The site on the bacterial ribonuclease VapC poses a problem of mixed chemistry. Its helices expose leucines and alanines between arginines and glutamates, so a binder has to cover a nonpolar surface while accommodating charges of both signs. The candidate is a 67-residue minibinder that meets the site with two helices. All structures and binding outcomes here come from computation, not measurement.

Target sequence: MIHLDTSVLVDALTGPRRSARALRRAIEQGERILLSTLVVYEWLRGPRSDEELAAQEALFPRESAVAFGREEAALAATLYRAVRRPRGREIDLAVAACAITHGAQFWTLNSEDFRDVPELALFAPGGA

Starting binder: SITERYQRWAGTLIKVIGIYKRLLSDAGRGATAARAEYRDMILLLEAQLPAKKPQYLRELEEQRRAQ

The predicted pose of the binder on its target:
Amino acid sequence: MIHLDTSVLVDALTGPRRSARALRRAIEQGERILLSTLVVYEWLRGPRSDEELAAQEALFPRESAVAFGREEAALAATLYRAVRRPRGREIDLAVAACAITHGAQFWTLNSEDFRDVPELALFAPGGA
Amino acid sequence: SITERYQRWAGTLIKVIGIYKRLLSDAGRGATAARAEYRDMILLLEAQLPAKKPQYLRELEEQRRAQ
């Protein structure tokens, strides 16, 4: 299981779509792709075209998004207290908590920003 | 039902593939980057269709066993 960060979702579905090939390979290899409702929120609030919104719903319907619930909230608070520079990272830590509670690897373009998050398994895509 | 959800999802995915195929077809020859981007999107969308079929079949079998 792989939980996408917003950075990868945007990089796969918009502009030059640089992450599209790596995402396709993960799907072809049988990986289940998860989005949290927080990633859906960040995606929908951004400057998306109708085609990009349609593609996101076709690939990863929001009805299948994993909730940021009570367990994730408690873990996110624990992560916030555990990292050295938590300010400005509140949403990132909440999304990481969703990945951890689902036993998913976390896929982000900003992997250096998450190396200090305890219990988070980072996904390293191949040479796409 | 599981079957109706799968059919709706598959129909939506096929429709969106069609949108990107039209964008690719309408792109001019000098739009090399845009054409590559549309092609990559089509391939991504097409990969998801066969990936979801095994999940649908498993859910359908689980429903049959529960009855």

Each variant is built on the running best and compared with it, and its substitutions are kept only if it takes that place.

## Variant 1: Leu13His, Met41Phe, Ala51Met

Binder Leu13 rests on target Ala58, Met41 lies against target Leu13 and Arg17, and Ala51 grazes target Ile27. Replacing all three is expected to hurt badly. No reliable docked arrangement emerges, so there are no new contacts to interpret and no way to assign blame.

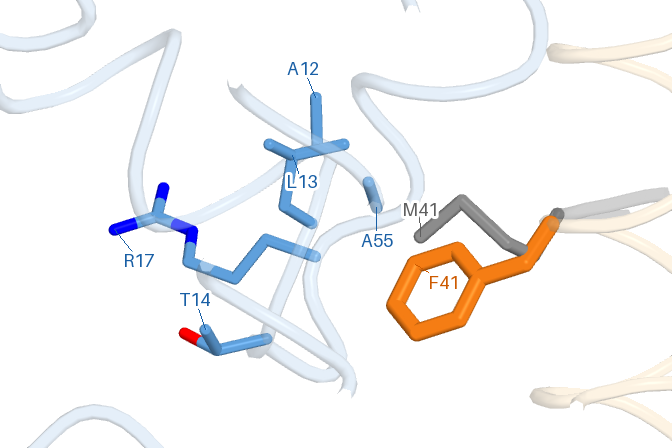
Met41Phe near target Leu13, Arg17 and Ala55, with the old side chain gray, the new one orange and target residues blue. In every panel, a dashed line is a polar contact in that particular model; the discussion ignores those that don't recur across predictions.

## Variant 2: Tyr20Trp, Gln48Met, Lys52Arg

Tyr20 contacts target Glu51 and Ala55, and Gln48 contacts target Ile27 and Leu59, each also making a backbone hydrogen bond. Lys52 scarcely reaches target Leu59. The combination is computed to be strongly favorable and becomes the running best.

Trp20 keeps the bond to the target's Glu51 backbone and extends to Arg17 and Glu52. Met48 gives up its hydrogen bond but adds target Phe60, while Arg52 has no steady partner. Better nonpolar coverage is a plausible cause, though no single substitution can be credited.

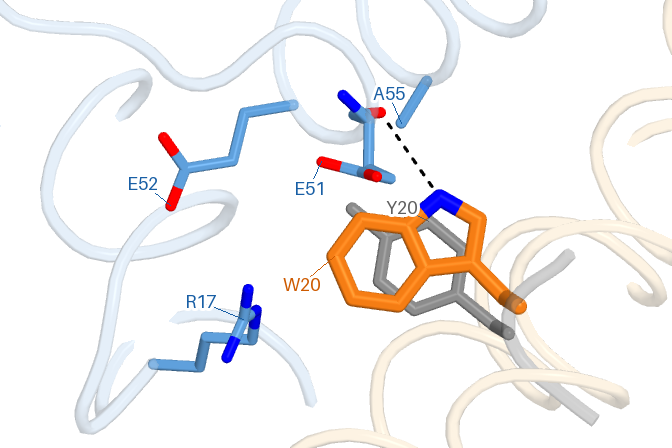
Tyr20Trp beside target Arg17, Glu51, Glu52 and Ala55.

## Variant 3: Glu37Ala, Met41Gly, Leu43Ile

Glu37 touches target Pro16 and pairs with Arg17, Met41 covers target Leu13, Arg17 and Ala55, and Leu43 leans on target Arg24. This set is computed to be very unfavorable. Ile43 retains its partner, but Ala37 meets the target's Arg17 without a salt bridge and Gly41 loses steady contact. The missing charge and packing probably matter, and glycine may also loosen the helix.

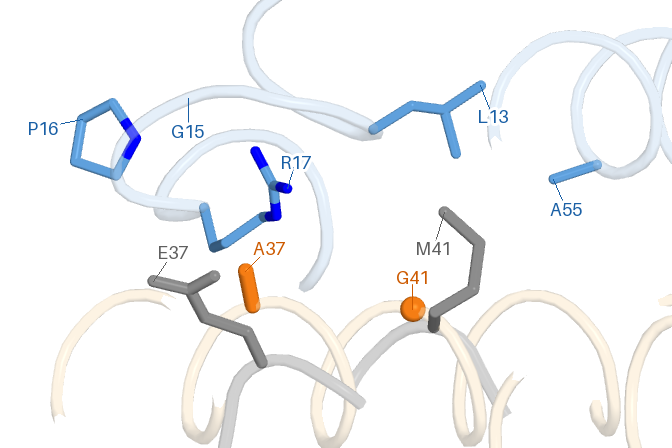
Glu37Ala and Met41Gly with target Leu13, Pro16, Arg17 and Ala55.

## Variant 4: Asp40Glu

Asp40 forms a salt bridge with target Arg21. Lengthening it is expected to make little difference. Glu40 reaches both Arg21 and Arg24 of the target, but exposed ion pairs compete with water, which may be why the added bridge brings no gain.

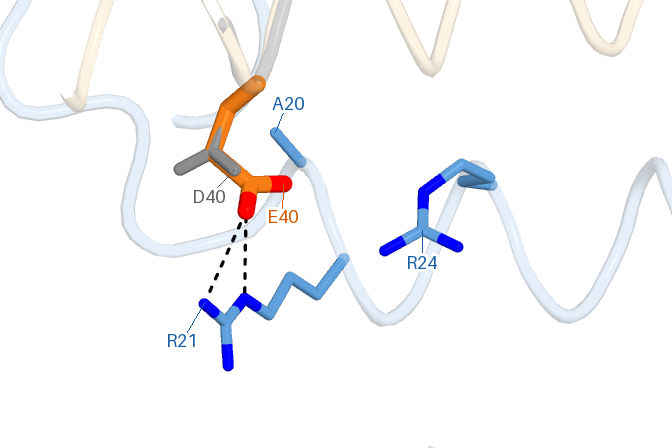
Asp40Glu near target Ala20, Arg21 and Arg24.

## Variant 5: Trp9His

Trp9 donates a hydrogen bond to the backbone of target Ala58. Histidine here is expected to help, and it is carried forward. His9 sits against target Pro61 and hydrogen-bonds to Glu63, which binder Arg5 and Arg8 now also engage, while binder Thr12 meets target Ala58. A smaller polar side chain seems to suit this acidic edge better than an indole.

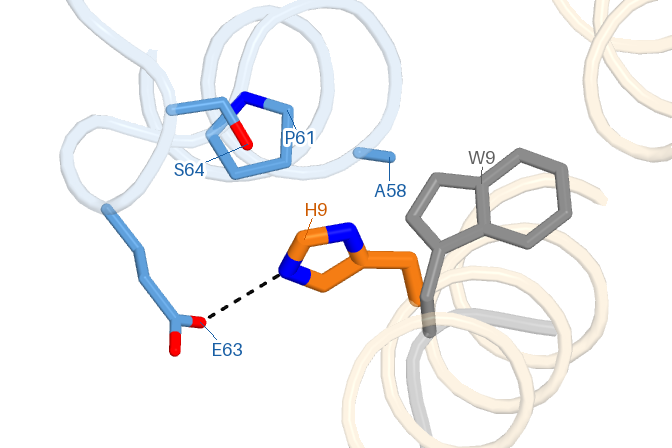
Trp9His with target Ala58, Pro61, Glu63 and Ser64.

## Variant 6: Val16Ala, Pro54Arg

Val16 lies on target Ala54 and Ala58, whereas binder Pro54 has no lasting contact. The pair of substitutions is computed to be favorable and joins the running best.

Both new side chains only brush the target, but binder Ile19 now meets target Glu51, and Arg52 meets target Pro61. Removing proline may steady the second helix, or alanine may let the first settle closer. The two effects cannot be separated.

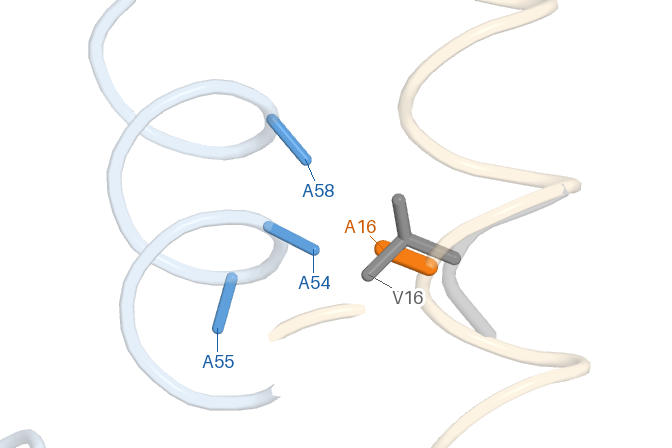
Val16Ala facing target Ala54, Ala55 and Ala58.

## Variant 7: Arg5Asp, Leu23Met, Asp40Ser

Binder Arg5, Leu23 and Asp40 contact target Glu63, Glu51 and Arg21, respectively. The computed effect of replacing them is neutral. Met23 keeps its partner, Asp5 disengages, and Ser40 only skims target Arg17 and Ala20. The salt bridge from position 40 therefore looks dispensable.

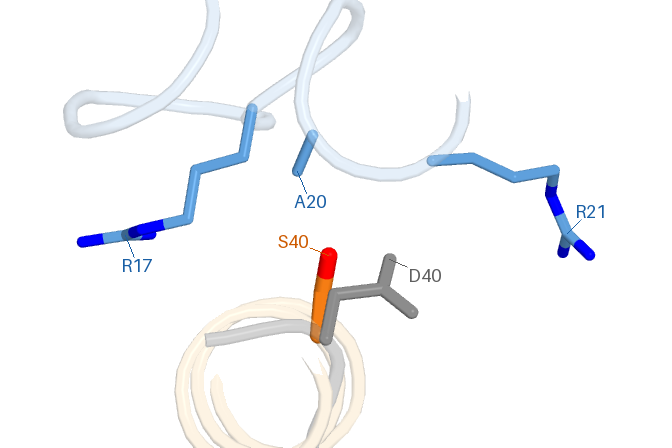
Asp40Ser near target Arg17, Ala20 and Arg21.

## Variant 8: Leu23Val, Leu44Tyr

Binder Leu23 touches target Glu51, and Leu44 nestles among target Leu23, Arg24 and Leu59. Together the substitutions are expected to hurt considerably. Val23 holds its contact, but Tyr44 exchanges target Leu23 for Ile27, and binder Trp20, Glu37 and Asp40 each lose some packing. A rigid ring with a polar tip may fit the leucine's niche poorly, although the valine could contribute.

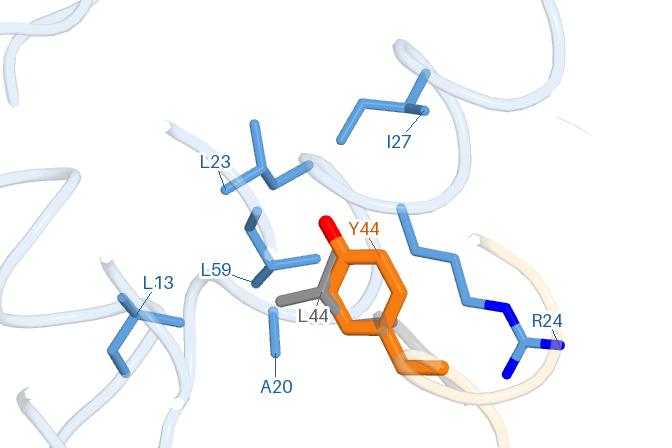
Leu44Tyr among target Leu23, Arg24, Ile27 and Leu59.

## Variant 9: Glu37Asp, Asp40Tyr, Met48Glu

Glu37 and Asp40 pair with target Arg17 and Arg21, while Met48 covers target Ile27 and Leu59. The result is computed to be highly unfavorable. Asp37 preserves its salt bridge and Tyr40 hydrogen-bonds to target Arg21, but Glu48 retains only Leu59. A carboxylate against this nonpolar patch is the likeliest cost, though it is not tested alone.

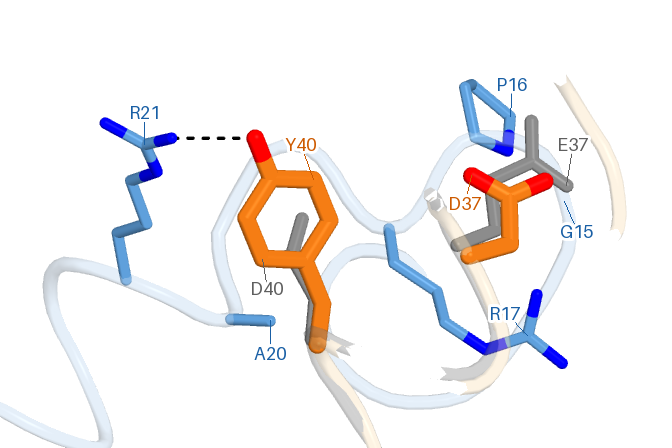
Glu37Asp and Asp40Tyr with target Pro16, Arg17 and Arg21.

## Variant 10: Leu44Trp, Arg52Ile

Leu44 contacts target Leu23, Arg24 and Leu59. Arg52 by now hydrogen-bonds to the target backbone at Ala58 and Leu59 and rests on Pro61. Changing both is expected to hurt. Trp44 adds target Leu13 and Ala20, yet Ile52 loses hold of the target and binder His9 loses its bond to target Glu63. Crowding by the indole, lost hydrogen bonds, or both may outweigh the wider contact.

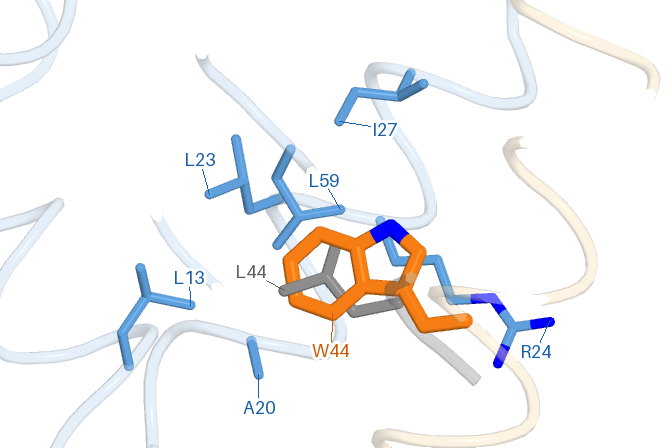
Leu44Trp among target Leu13, Ala20, Leu23, Arg24 and Leu59.

## Variant 11: Thr12Arg, Trp20Tyr

Thr12 sits on target Ala58, and Trp20 spans target Arg17, Glu51, Glu52 and Ala55. This variant is expected neither to help nor to hurt. Arg12 gains a salt bridge to target Glu63, while Tyr20 covers less but keeps the backbone hydrogen bond. Either the changes cancel or both matter little.

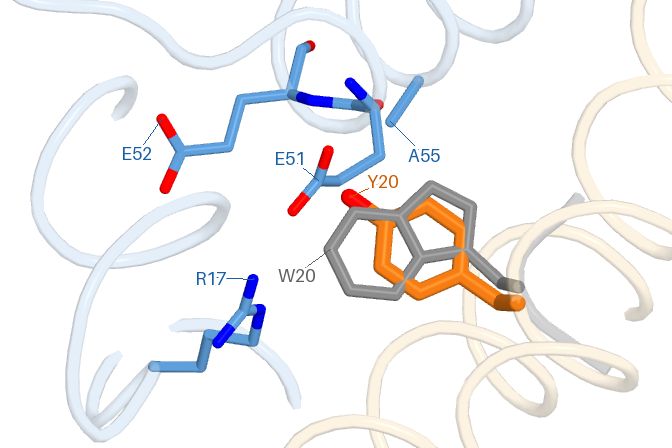
Trp20Tyr beside target Arg17, Glu51, Glu52 and Ala55.

## Variant 12: Thr12Arg

Now Thr12, on target Ala58, is replaced alone, and the change is computed to be neutral. Arg12 bridges to target Glu63 as binder Arg5 and Arg8 let go of it, apparently just an exchange of partners. Read with the previous variant, this suggests that tyrosine serves about as well as tryptophan at position 20.

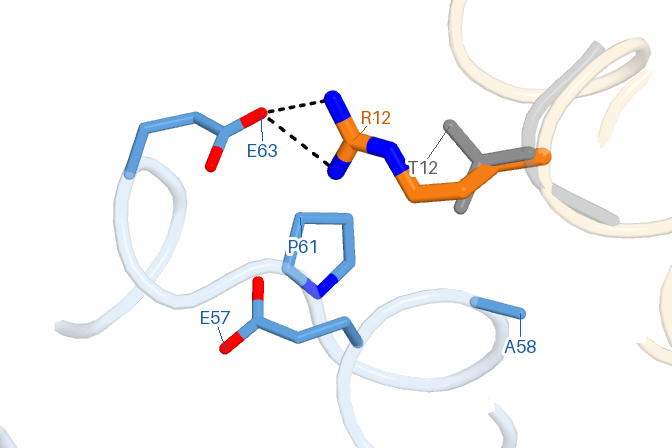
Thr12Arg near target Ala58, Pro61 and Glu63.

## Variant 13: Leu13Glu, Met41Asp

Binder Leu13 contacts target Ala58, and Met41 contacts target Leu13, Arg17 and Ala55. Making both acidic is computed to be severely unfavorable. The binder can no longer be placed with confidence. Burying charges on nonpolar surface is a likely cause, although variant 1 altered both positions without adding acids and fared similarly.

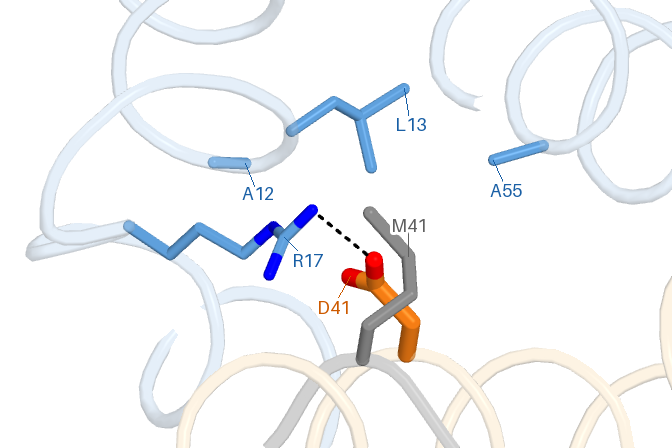
Met41Asp near target Leu13, Arg17 and Ala55.

## Variant 14: His9Gln, Trp20Tyr, Asp40Glu

His9 engages target Pro61 and Glu63, Trp20 lies over target Glu51 and its neighbors, and Asp40 pairs with target Arg21. Predicted binding is essentially unchanged. Gln9 reproduces the histidine's contacts, Tyr20 keeps the backbone hydrogen bond, and Glu40 switches to target Arg24. Each seems to preserve enough of the original chemistry.

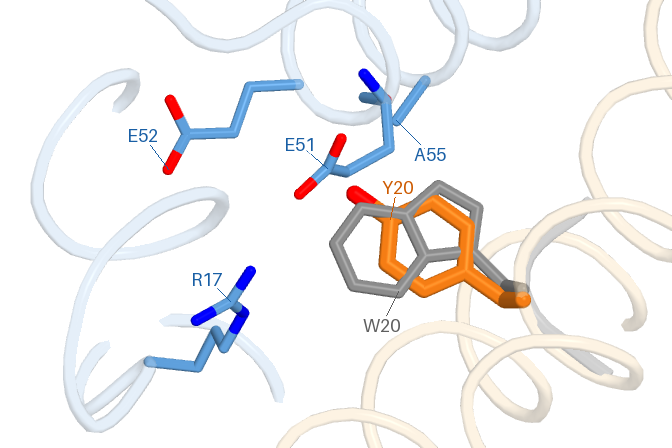
Trp20Tyr with target Arg17, Glu51, Glu52 and Ala55.

## Variant 15: Arg8Tyr, Arg52Phe

Arg8 bridges to target Glu63, and Arg52 bonds to the target backbone beside Pro61. Exchanging both for aromatics is computed to have little effect. Tyr8 has no steady partner, and Phe52 keeps only the proline contact. The lost polar interactions appear replaceable, perhaps helped by a new hydrogen bond from binder Arg54 to the backbone of target Ile27.

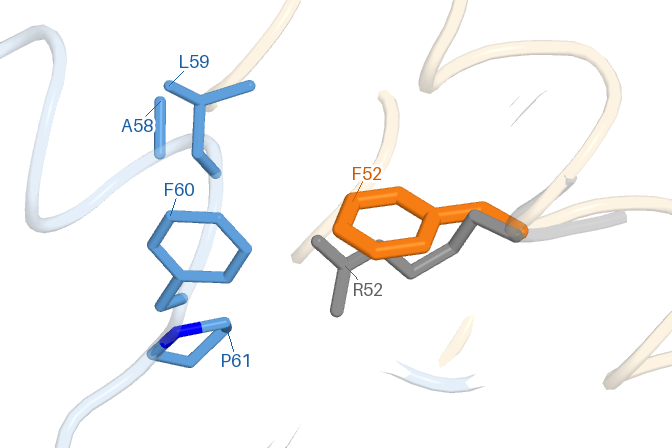
Arg52Phe beside target Ala58, Leu59, Phe60 and Pro61.

## Variant 16: Ala51Phe

Ala51 makes only glancing contact with target Ile27. Phenylalanine is expected to leave binding much as it is. The ring reaches target Ile27, Gly30, Glu31 and Arg32, so the contacts do not explain the lack of gain.

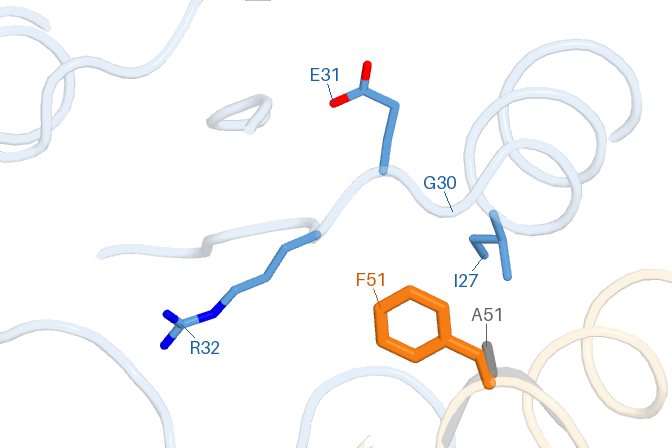
Ala51Phe near target Ile27, Gly30, Glu31 and Arg32.

## Variant 17: Leu45Ile

Leu45 lies against target Ala55 and Leu59. Its isomer is computed to be about equivalent. Ile45 keeps both partners, which apparently suffices even though binder Arg52 loses its contacts with target Ala58 and Pro61.

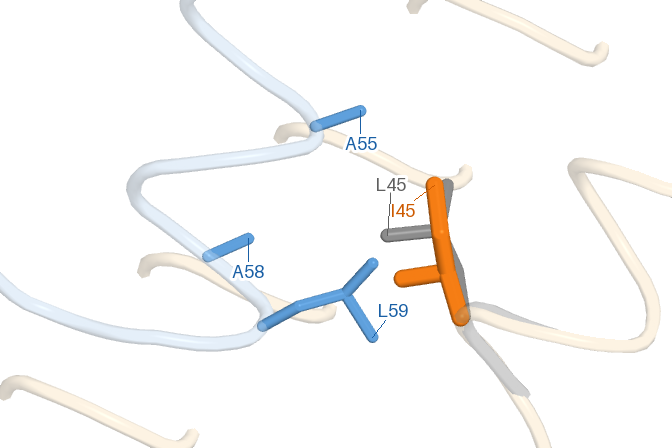
Leu45Ile facing target Ala55, Ala58 and Leu59.

## Variant 18: His9Gln, Asp40Glu, Leu43Gln

His9 meets target Pro61 and Glu63, while Asp40 and Leu43 meet target Arg21 and Arg24, respectively. No appreciable change is expected from these substitutions. Gln9 adds a hydrogen bond to target Ser64, Glu40 keeps the salt bridge, and Gln43 nearly loses contact. Packing from position 43 thus seems to contribute little.

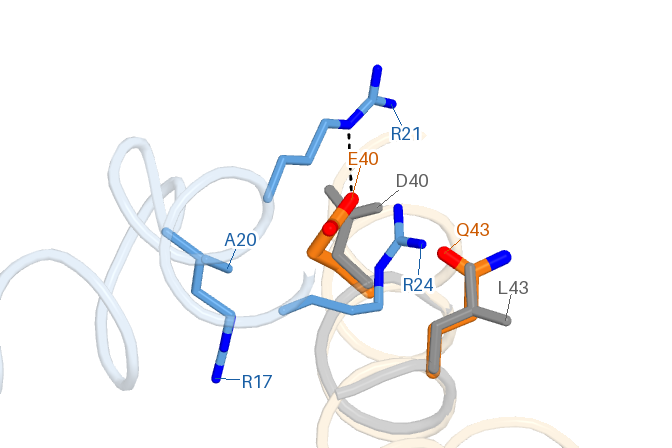
Asp40Glu and Leu43Gln with target Ala20, Arg21 and Arg24.

## Variant 19: Asp40Trp, Met41Trp

Asp40 pairs with target Arg21, and Met41 fits against target Leu13, Arg17 and Ala55. Adjacent tryptophans are expected to hurt greatly. Both touch the same target residues as before, but the salt bridge disappears, and binder Trp20 loses target Arg17 and its bond to the Glu51 backbone. Since serine was tolerated at 40, excess bulk displacing the first helix is a better guess than lost charge.

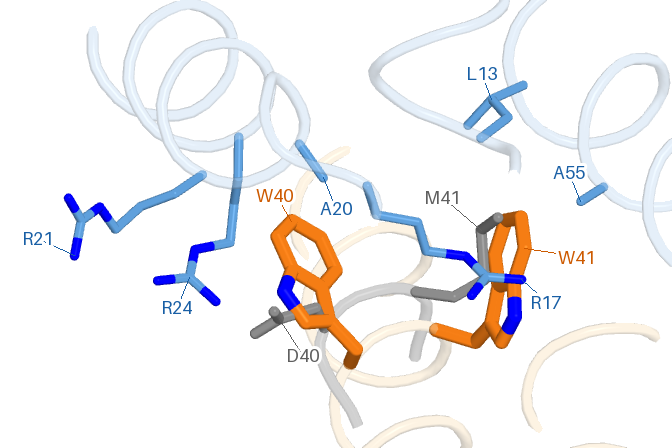
Met41Trp and Asp40Trp among target Leu13, Arg17, Arg21 and Ala55.

## What the target wants

The overall best is variant 6, which carries Trp9His, Val16Ala, Tyr20Trp, Gln48Met, Lys52Arg and Pro54Arg. It is computed to be far more favorable than the start, with a confidently predicted interface.

Final binder: SITERYQRHAGTLIKAIGIWKRLLSDAGRGATAARAEYRDMILLLEAMLPARKRQYLRELEEQRRAQ

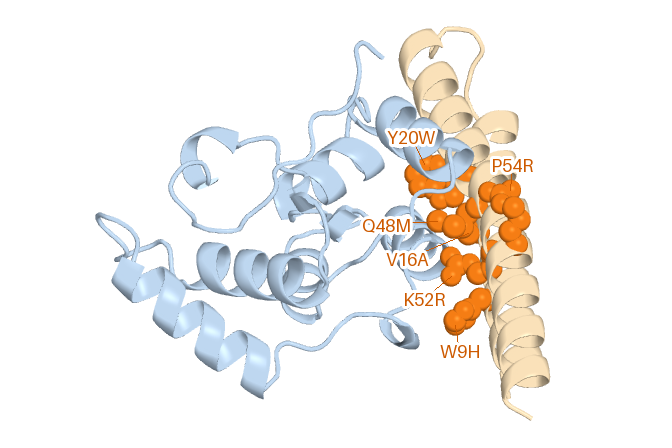
The final complex, with the target pale blue, the binder pale orange and side chains that differ from the start as orange spheres.

The predictions favor a core of medium-sized nonpolar side chains at binder positions 41, 44, 45 and 48, covering target Leu13, Leu23, Ile27, Ala55 and Leu59. Methionine suits 41 and 48, leucine suits 44, and either leucine or isoleucine serves at 45. On the first helix, they favor keeping Leu13 against target Ala58, tryptophan or tyrosine at 20 to bond to the target's Glu51 backbone, and histidine or glutamine at 9 to reach target Glu63. Binder Ala16 and Arg54 are favored as a pair, and an acid at 37, facing target Arg17, seems worth retaining.

At the rim, binder positions 5, 8, 12, 43 and 51 tolerate change, as does 40 among serine and the acids, and extra contacts there bring no predicted gain. The patterns to avoid are acids, glycine or large aromatic rings in the core, although that evidence comes entirely from variants with several substitutions.